# Varying a nanobody against a rhodanese-like domain-containing protein

Our target was a rhodanese-like domain-containing protein: MTDAVNHDAELDASGLNCPLPLLKAKMELNRLASGAVLKVIATDAGSQRDFRTFARLAGHVLLHEEADNGVYRYWLRKA

Our starting binder was this nanobody, numbered sequentially along its chain: DVQLVESGGGLVQPGGSLRLSCAASGFTFNDYTMSWFRQAPGKEREFIGAIGAGFGTTYYAVSEKGRFTISRDNSKNTLYLQMNSLRPEDTAVYYCAARDGITVIKAARYYDYWGQGTLVTVSS

Structure prediction before any mutation:
Amino acid sequence: MTDAVNHDAELDASGLNCPLPLLKAKMELNRLASGAVLKVIATDAGSQRDFRTFARLAGHVLLHEEADNGVYRYWLRKA
Amino acid sequence: DVQLVESGGGLVQPGGSLRLSCAASGFTFNDYTMSWFRQAPGKEREFIGAIGAGFGTTYYAVSEKGRFTISRDNSKNTLYLQMNSLRPEDTAVYYCAARDGITVIKAARYYDYWGQGTLVTVSS
């Protein structure tokens, strides 16, 4: 348990450009049960706005996010 | 018909090593995330680790850090688990599992296909 937040699933979307990280995360969240936590890894800086907006509009909870040298990490809890 | 067939289990002394194989057929192996689970008597099925679709990244349960190595050979449609420094508590039936897509999931209920399992016994 080396991450700041426990998660049930991990999606590595590194190297993918907008809108692919968000689209893949949305598809995966649709396959998860309510309350499950998905960690997403992305390297496109535009993903920060995308994930914040998506979580708010879809009713998911963005539990935590990190940014470190061009790597962005998001922990989303499925509504 | 999808099939996953584990092999390589058996009896091994504490401190020993085993290499498990999982031969896959009936689906496009490269498109699936592959995972190893194990189940000891009287316990729930436990996530060991996974390797993402294609030549994806490996992901390991924290408890197995440094002792187990997962790999895949996409040309042979085969998943591997190398287990080193085995302990009696590693005794379990080991299962391979498959899930369409690149997402690594720790919970067994989200995996689409399962093998029959191979028994690993670590004992003197």

Every structure and outcome here was computed rather than measured, with each effect judged from a predicted interface.

## Round 1: F55K

Introducing F55K was predicted to raise binding to the target. Let's begin in CDR2, where the binder's Phe55 had made no steady contact. A lysine there formed a salt bridge with target Asp12 and hydrogen bonds to target Ser14, one of them to its backbone. The binder's Thr57 also gained a hydrogen bond to Asp12. A flexible, positive side chain apparently suited this acidic, polar spot better than an aromatic ring. This design became our baseline, meaning the best so far.

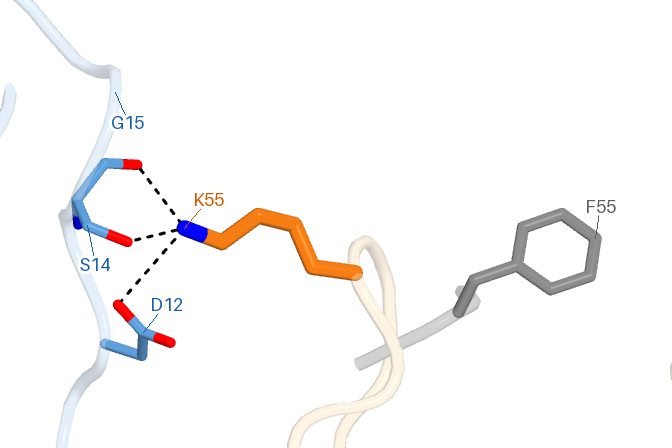
F55K near target Asp12 and Ser14, with the old binder laid onto the new pose, the old side chain gray, the new one orange and target residues blue. Each close-up shows one of several predicted models, with close polar atoms joined by dashes; only those that persist from model to model count as bonds in the text.

## Round 2: T103Y

With T103Y, predicted binding came out far weaker than for the baseline. Thr103, in CDR3, had rested against target Leu11 and Glu28 and hydrogen-bonded to that glutamate. The tyrosine variant could not be placed reliably on the target, so we had no new contacts to examine. My reading is that the ring was too large for a site that fitted threonine, which stayed.

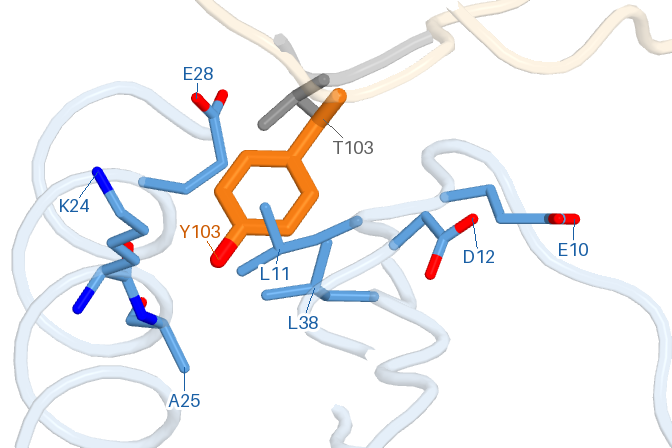
T103Y, with the variant laid onto the earlier design's pose, among target residues including Leu11, Lys24 and Glu28.

## Round 3: D100T

The D100T variant was expected to leave the binder about as able to bind as before. In CDR3, Asp100 had held target Arg31, a helix residue, through a backbone hydrogen bond and a salt bridge. Threonine kept the first and lost the second, which suggests that this salt bridge contributed little. The baseline retained aspartate.

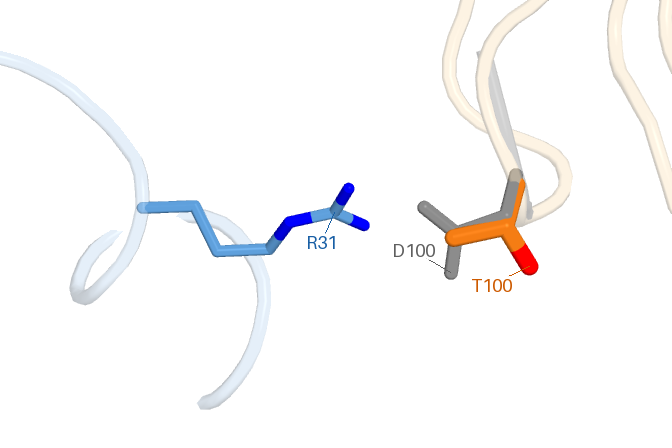
D100T beside target Arg31.

## Round 4: V104S

V104S strongly disfavored complex formation in the prediction. The binder's Val104 had made a backbone-to-backbone hydrogen bond with Glu10, on a target strand, and with serine no dependable binding arrangement emerged. Why should a side chain matter to a backbone bond? Valine's branched shape favors an extended chain, so it may have held CDR3 ready to pair with the strand, though the contacts alone could not show that. Valine remained.

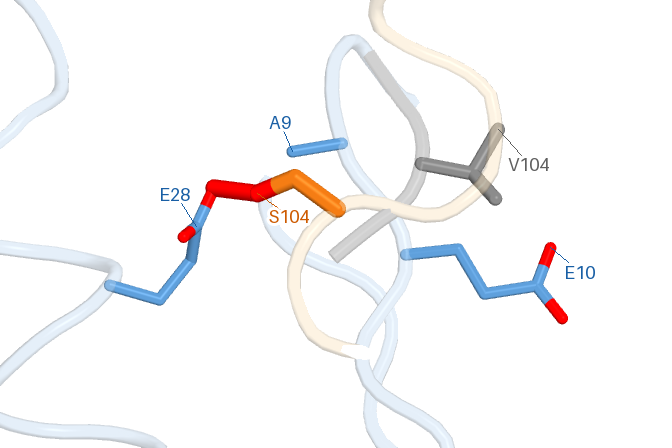
V104S with target Ala9, Glu10 and Glu28.

## Round 5: I105M

Introducing I105M lowered predicted binding. The binder's Ile105 had sat against target Ala9. Methionine kept that contact and reached target Leu32 as well, while the salt bridge from binder Asp100 to target Arg31 disappeared. We saw that bridge go at little cost in round 3, so I would look to shape instead: a flexible, unbranched side chain may have supported this stretch of CDR3 less well. The change was dropped.

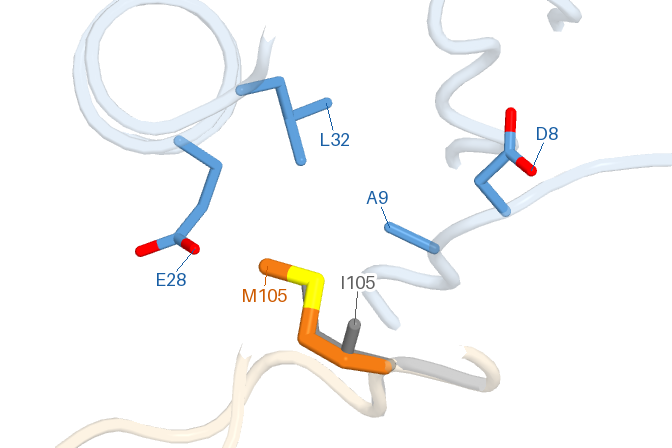
I105M among target residues including Ala9 and Leu32.

## Round 6: A107R

With A107R, computed binding came out far stronger than for the baseline. Ala107, further along CDR3, had made no lasting contact. Arginine lay against Asp8, in a target loop, and formed a salt bridge with it. It seems to have supplied both the reach and the charge that alanine lacked. A107R joined F55K in the baseline.

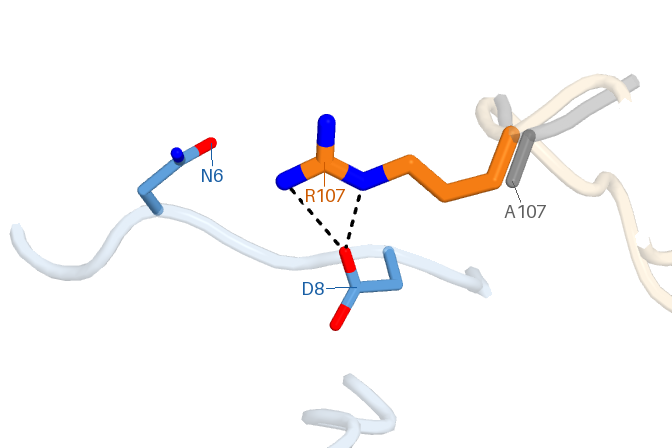
A107R with target Asn6 and Asp8.

## Round 7: Y59K

The Y59K variant was predicted to leave the binder better able to bind. Back in CDR2, Tyr59 had leaned on target Glu10. Lysine made salt bridges to both Glu10 and Asp3 of the target, and binder Thr103 gained contacts with target Ala9 and Glu10. The new charge also sat near target Lys39, but attraction to the acids presumably outweighed that repulsion. Y59K was carried forward.

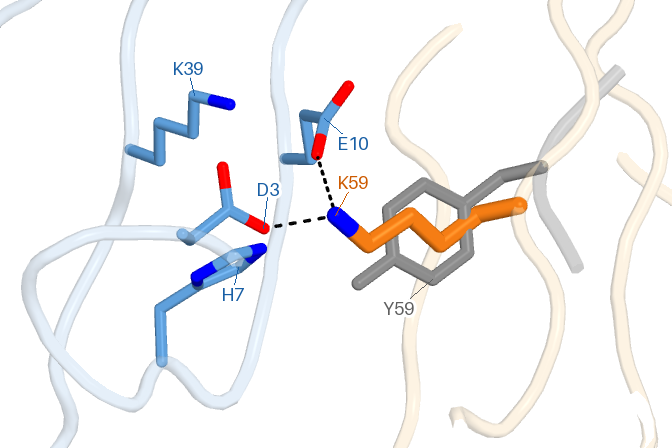
Y59K with target Asp3, His7, Glu10 and Lys39.

## Round 8: R107H

R107H was computed to disfavor complex formation sharply. Histidine still touched target Asp8, but offered a hydrogen bond where arginine had made a salt bridge. Its neighbors loosened too: binder Lys106 lost its packing against target His7 and Asp8, and binder Thr103 against target Glu10. Histidine is shorter and mostly uncharged at neutral pH, which probably made it a poor substitute. Arginine stayed.

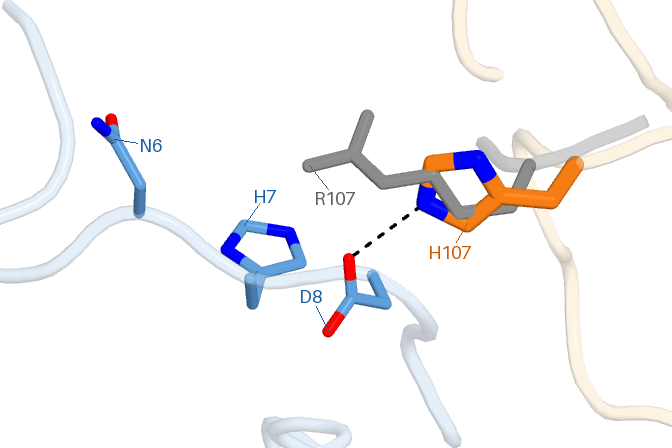
R107H with target Asn6, His7 and Asp8.

## Round 9: G52R

Introducing G52R raised modelled binding. Gly52 in CDR2 had no consistent partner, whereas arginine formed a salt bridge with target Glu10, and binder Lys59 now also packed against that glutamate. In exchange, binder Thr57 lost its hydrogen bond to target Asp12, and binder Thr103 its contact with target Ala9. The added charge pair appears to have been worth more than those losses. G52R entered the baseline.

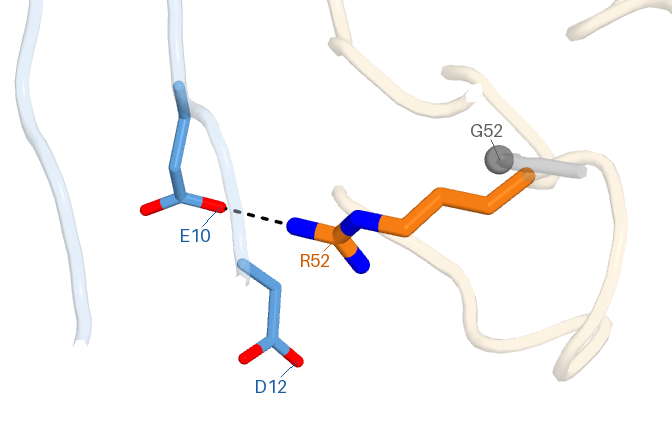
G52R with target Glu10 and Asp12.

## Round 10: K59D

With K59D, predicted binding came out much weaker than for the baseline. Reversing this CDR2 charge removed the salt bridges to target Asp3 and Glu10 and left a negative side chain close to Glu10. Binder Thr103 regained its contact with target Ala9, but that was probably small compensation for turning attraction into repulsion. Lysine was kept.

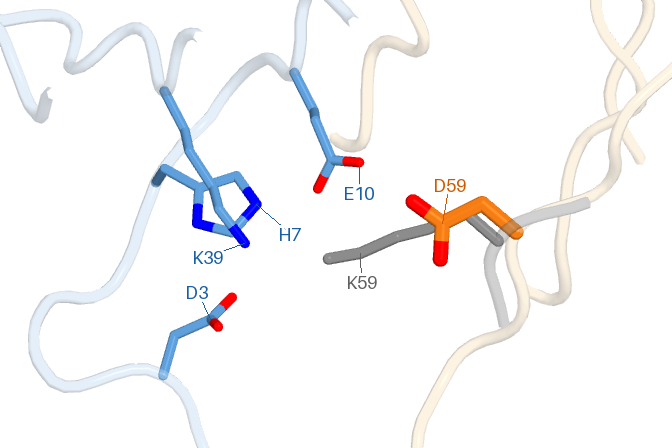
K59D with target Asp3, His7, Glu10 and Lys39.

## Round 11: R109Y

The R109Y variant was expected to bind about as well as the baseline. Arg109 in CDR3 had only grazed target Ala33, and tyrosine found no steady contact. Notice that removing a positive charge cost essentially nothing here, which suggests that charge helped through particular pairings with the target. The baseline did not move.

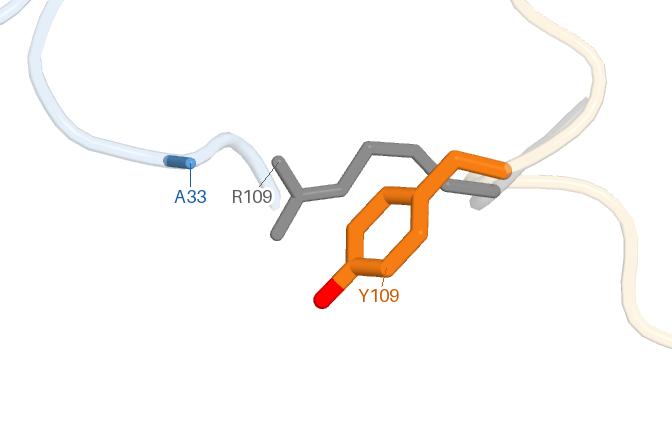
R109Y near target Ala33.

## Round 12: R107K

R107K left predicted complex formation essentially unaffected. Lysine did what the binder's arginine had done, lying against target Asp8 and forming a salt bridge. Set beside the histidine result, this suggested that either long, positive side chain could serve. With nothing gained, the baseline kept arginine.

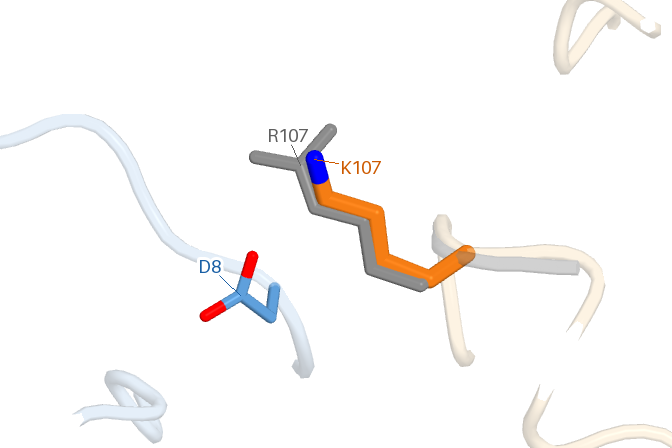
R107K beside target Asp8.

## Round 13: R107N

Introducing R107N was predicted to lower binding greatly. Like histidine, asparagine touched target Asp8 and replaced the salt bridge with a hydrogen bond. Binder Lys106 again lost its packing against Asp8, although binder Thr103 picked up target Ala9. The variants now told a consistent story: arginine and lysine fared far better than alanine, histidine or asparagine, most plausibly because they made the salt bridge. The change was set aside.

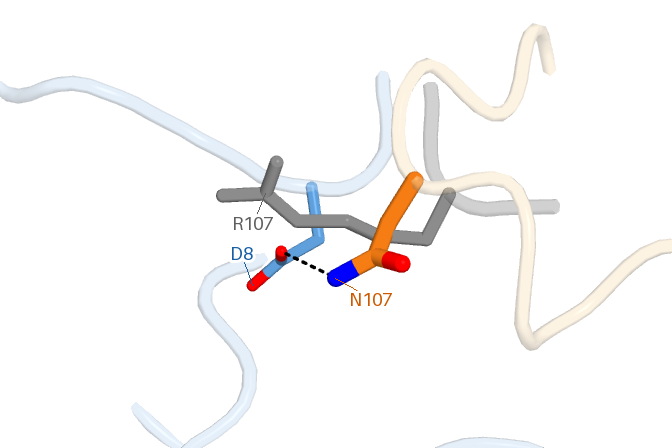
R107N beside target Asp8.

## Round 14: R99E

With R99E, modelled binding came out far weaker than for the baseline. Arg99 in CDR3 had formed a salt bridge with target Glu28 while sitting near the like charge of target Arg31. Glutamate switched partners and paired with Arg31, which might sound a fair trade. But binder Asp100 then lost both its salt bridge and its backbone hydrogen bond to Arg31, and binder Thr103 lost contact with target Glu10. The new acid may have competed with its own neighbor while giving up the link to Glu28. Arg99 remained.

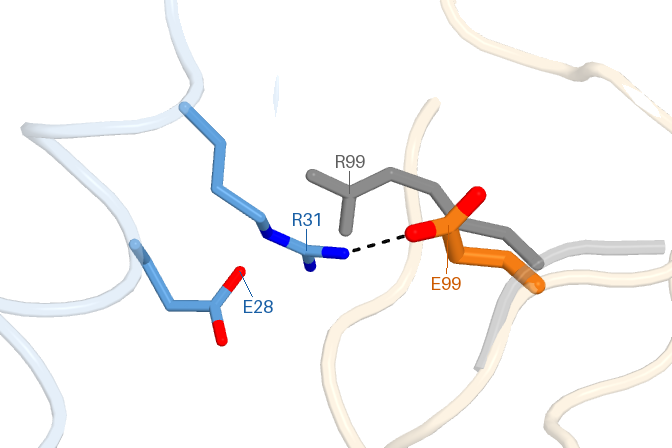
R99E with target Glu28 and Arg31.

## Round 15: K106Y

The K106Y variant was predicted to leave the binder about equally able to bind. Lys106 in CDR3 had lain against target His7 and Asp8, with a backbone-to-backbone hydrogen bond to Asp8. Tyrosine preserved all that and spread onto target Ala9 and Glu10. Meanwhile, binder Lys55 lost a hydrogen bond to target Ser14, and binder Lys59 its salt bridge to target Asp3. Perhaps gains and losses cancelled, or perhaps the backbone bond mattered most. The baseline kept lysine.

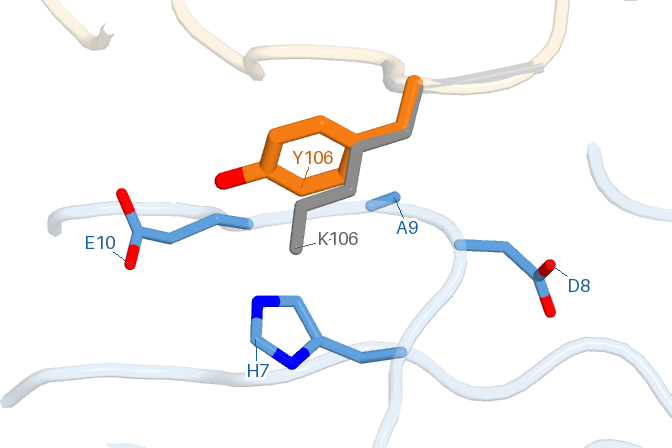
K106Y with target His7, Asp8, Ala9 and Glu10.

## Round 16: I105F

I105F was expected to disfavor complex formation heavily. Phenylalanine kept isoleucine's contact with target Ala9 and added target Arg31 and Leu32, while binder Thr103 came away from target Glu10. As with methionine, touching more of the target did not make a better design. The rigid ring may have wedged CDR3 out of its preferred position, which would fit the larger penalty. Isoleucine stayed.

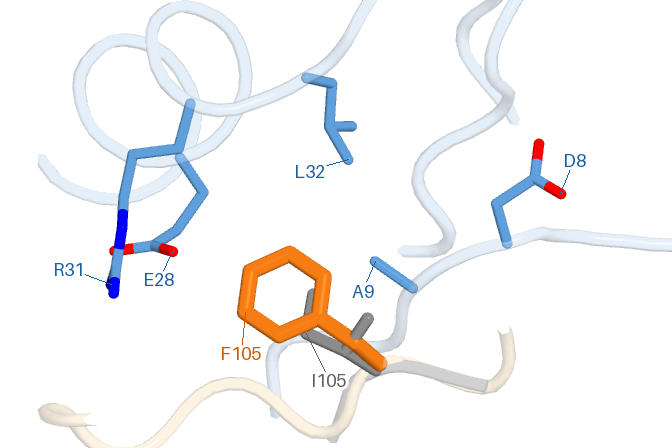
I105F among target residues including Ala9, Arg31 and Leu32.

## Round 17: I102Y

Introducing I102Y lowered computed binding by a wide margin. Ile102 in CDR3 had made a hydrophobic contact with Leu11 on the target strand, and tyrosine kept no stable contact at all. The losses spread: binder Lys55 gave up its hydrogen bonds to target Ser14, and binder Lys106 its packing against target Asp8. I suspect the larger, more polar side chain could not settle against the leucine and shifted the binder. The change was not kept.

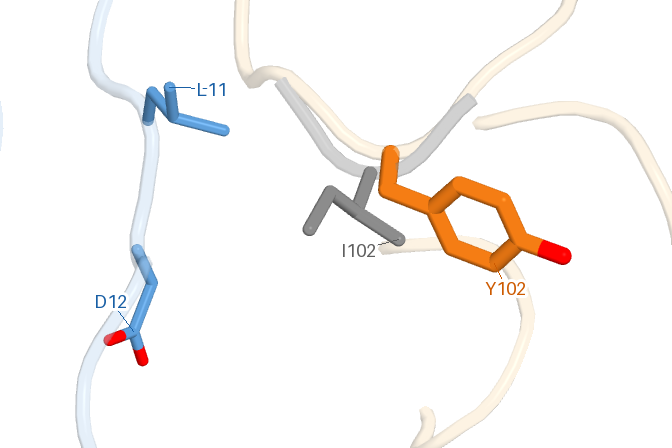
I102Y with target Leu11 and Asp12.

## Round 18: T103Y

With T103Y, now made on a later baseline, predicted binding again came out far weaker. This time we had contacts to inspect. Tyrosine touched target Leu11, Lys24 and Glu28 and hydrogen-bonded to the backbone of Lys24. Gone were threonine's hydrogen bond to Glu28, its contact with target Glu10, and the backbone hydrogen bond between binder Asp100 and target Arg31. Both attempts pointed toward a site suited to a small polar residue, and threonine was retained.

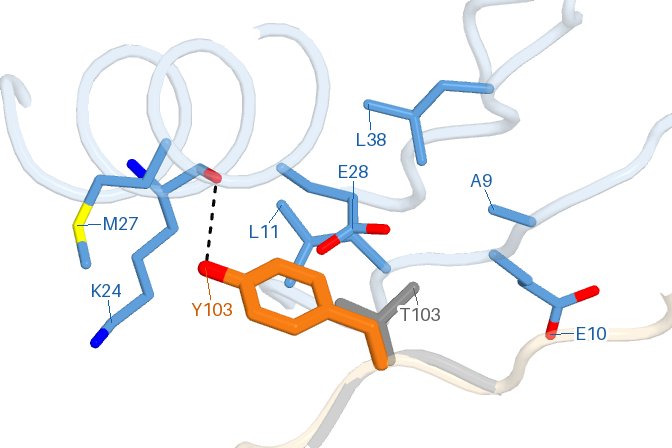
T103Y among target residues including Glu10, Leu11, Lys24 and Glu28.

## What this target wants from a binder

The best design overall was the baseline from round 9, carrying G52R/F55K/Y59K/A107R. It was predicted to bind far better than the start, and its interface was modelled with confidence.

Its sequence was: DVQLVESGGGLVQPGGSLRLSCAASGFTFNDYTMSWFRQAPGKEREFIGAIRAGKGTTKYAVSEKGRFTISRDNSKNTLYLQMNSLRPEDTAVYYCAARDGITVIKRARYYDYWGQGTLVTVSS

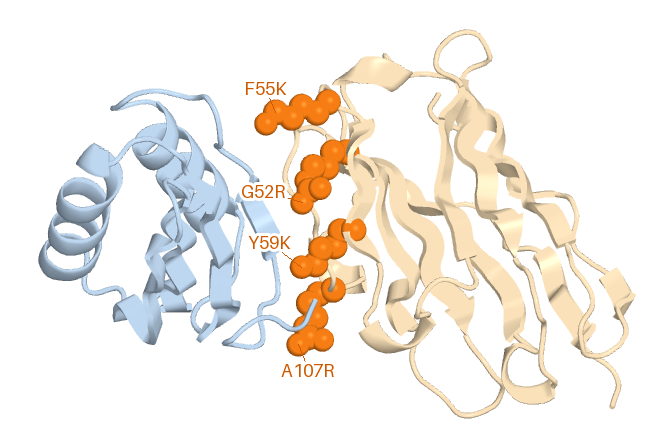
The whole final complex, with the target pale blue, the binder pale orange and the side chains of G52R/F55K/Y59K/A107R as orange spheres.

So what should you take away? The predictions favored long, positive side chains facing the target's acidic strand and its adjoining loops. That meant binder Lys55 at target Asp12, binder Arg52 and Lys59 at target Glu10, and arginine or lysine at binder position 107 against target Asp8. They also favored keeping binder Arg99 opposite Glu28 on the target helix.

At the center, they favored a CDR3 that paired its backbone with the target's through Val104 and Lys106 and carried compact, branched side chains. Alongside that valine, binder Ile102 met target Leu11, binder Ile105 met target Ala9, and binder Thr103 hydrogen-bonded to target Glu28. Binder positions 100, 106 and 109 each tolerated the one substitution tried.

The predictions argued against aromatic rings at binder positions 102, 103 and 105, serine at 104, methionine at 105, acids at 59 or 99, and shorter, neutral residues at 107. They favored leaving the close-fitting center of CDR3 intact and placing positive charge around it, wherever a target acid lay within reach.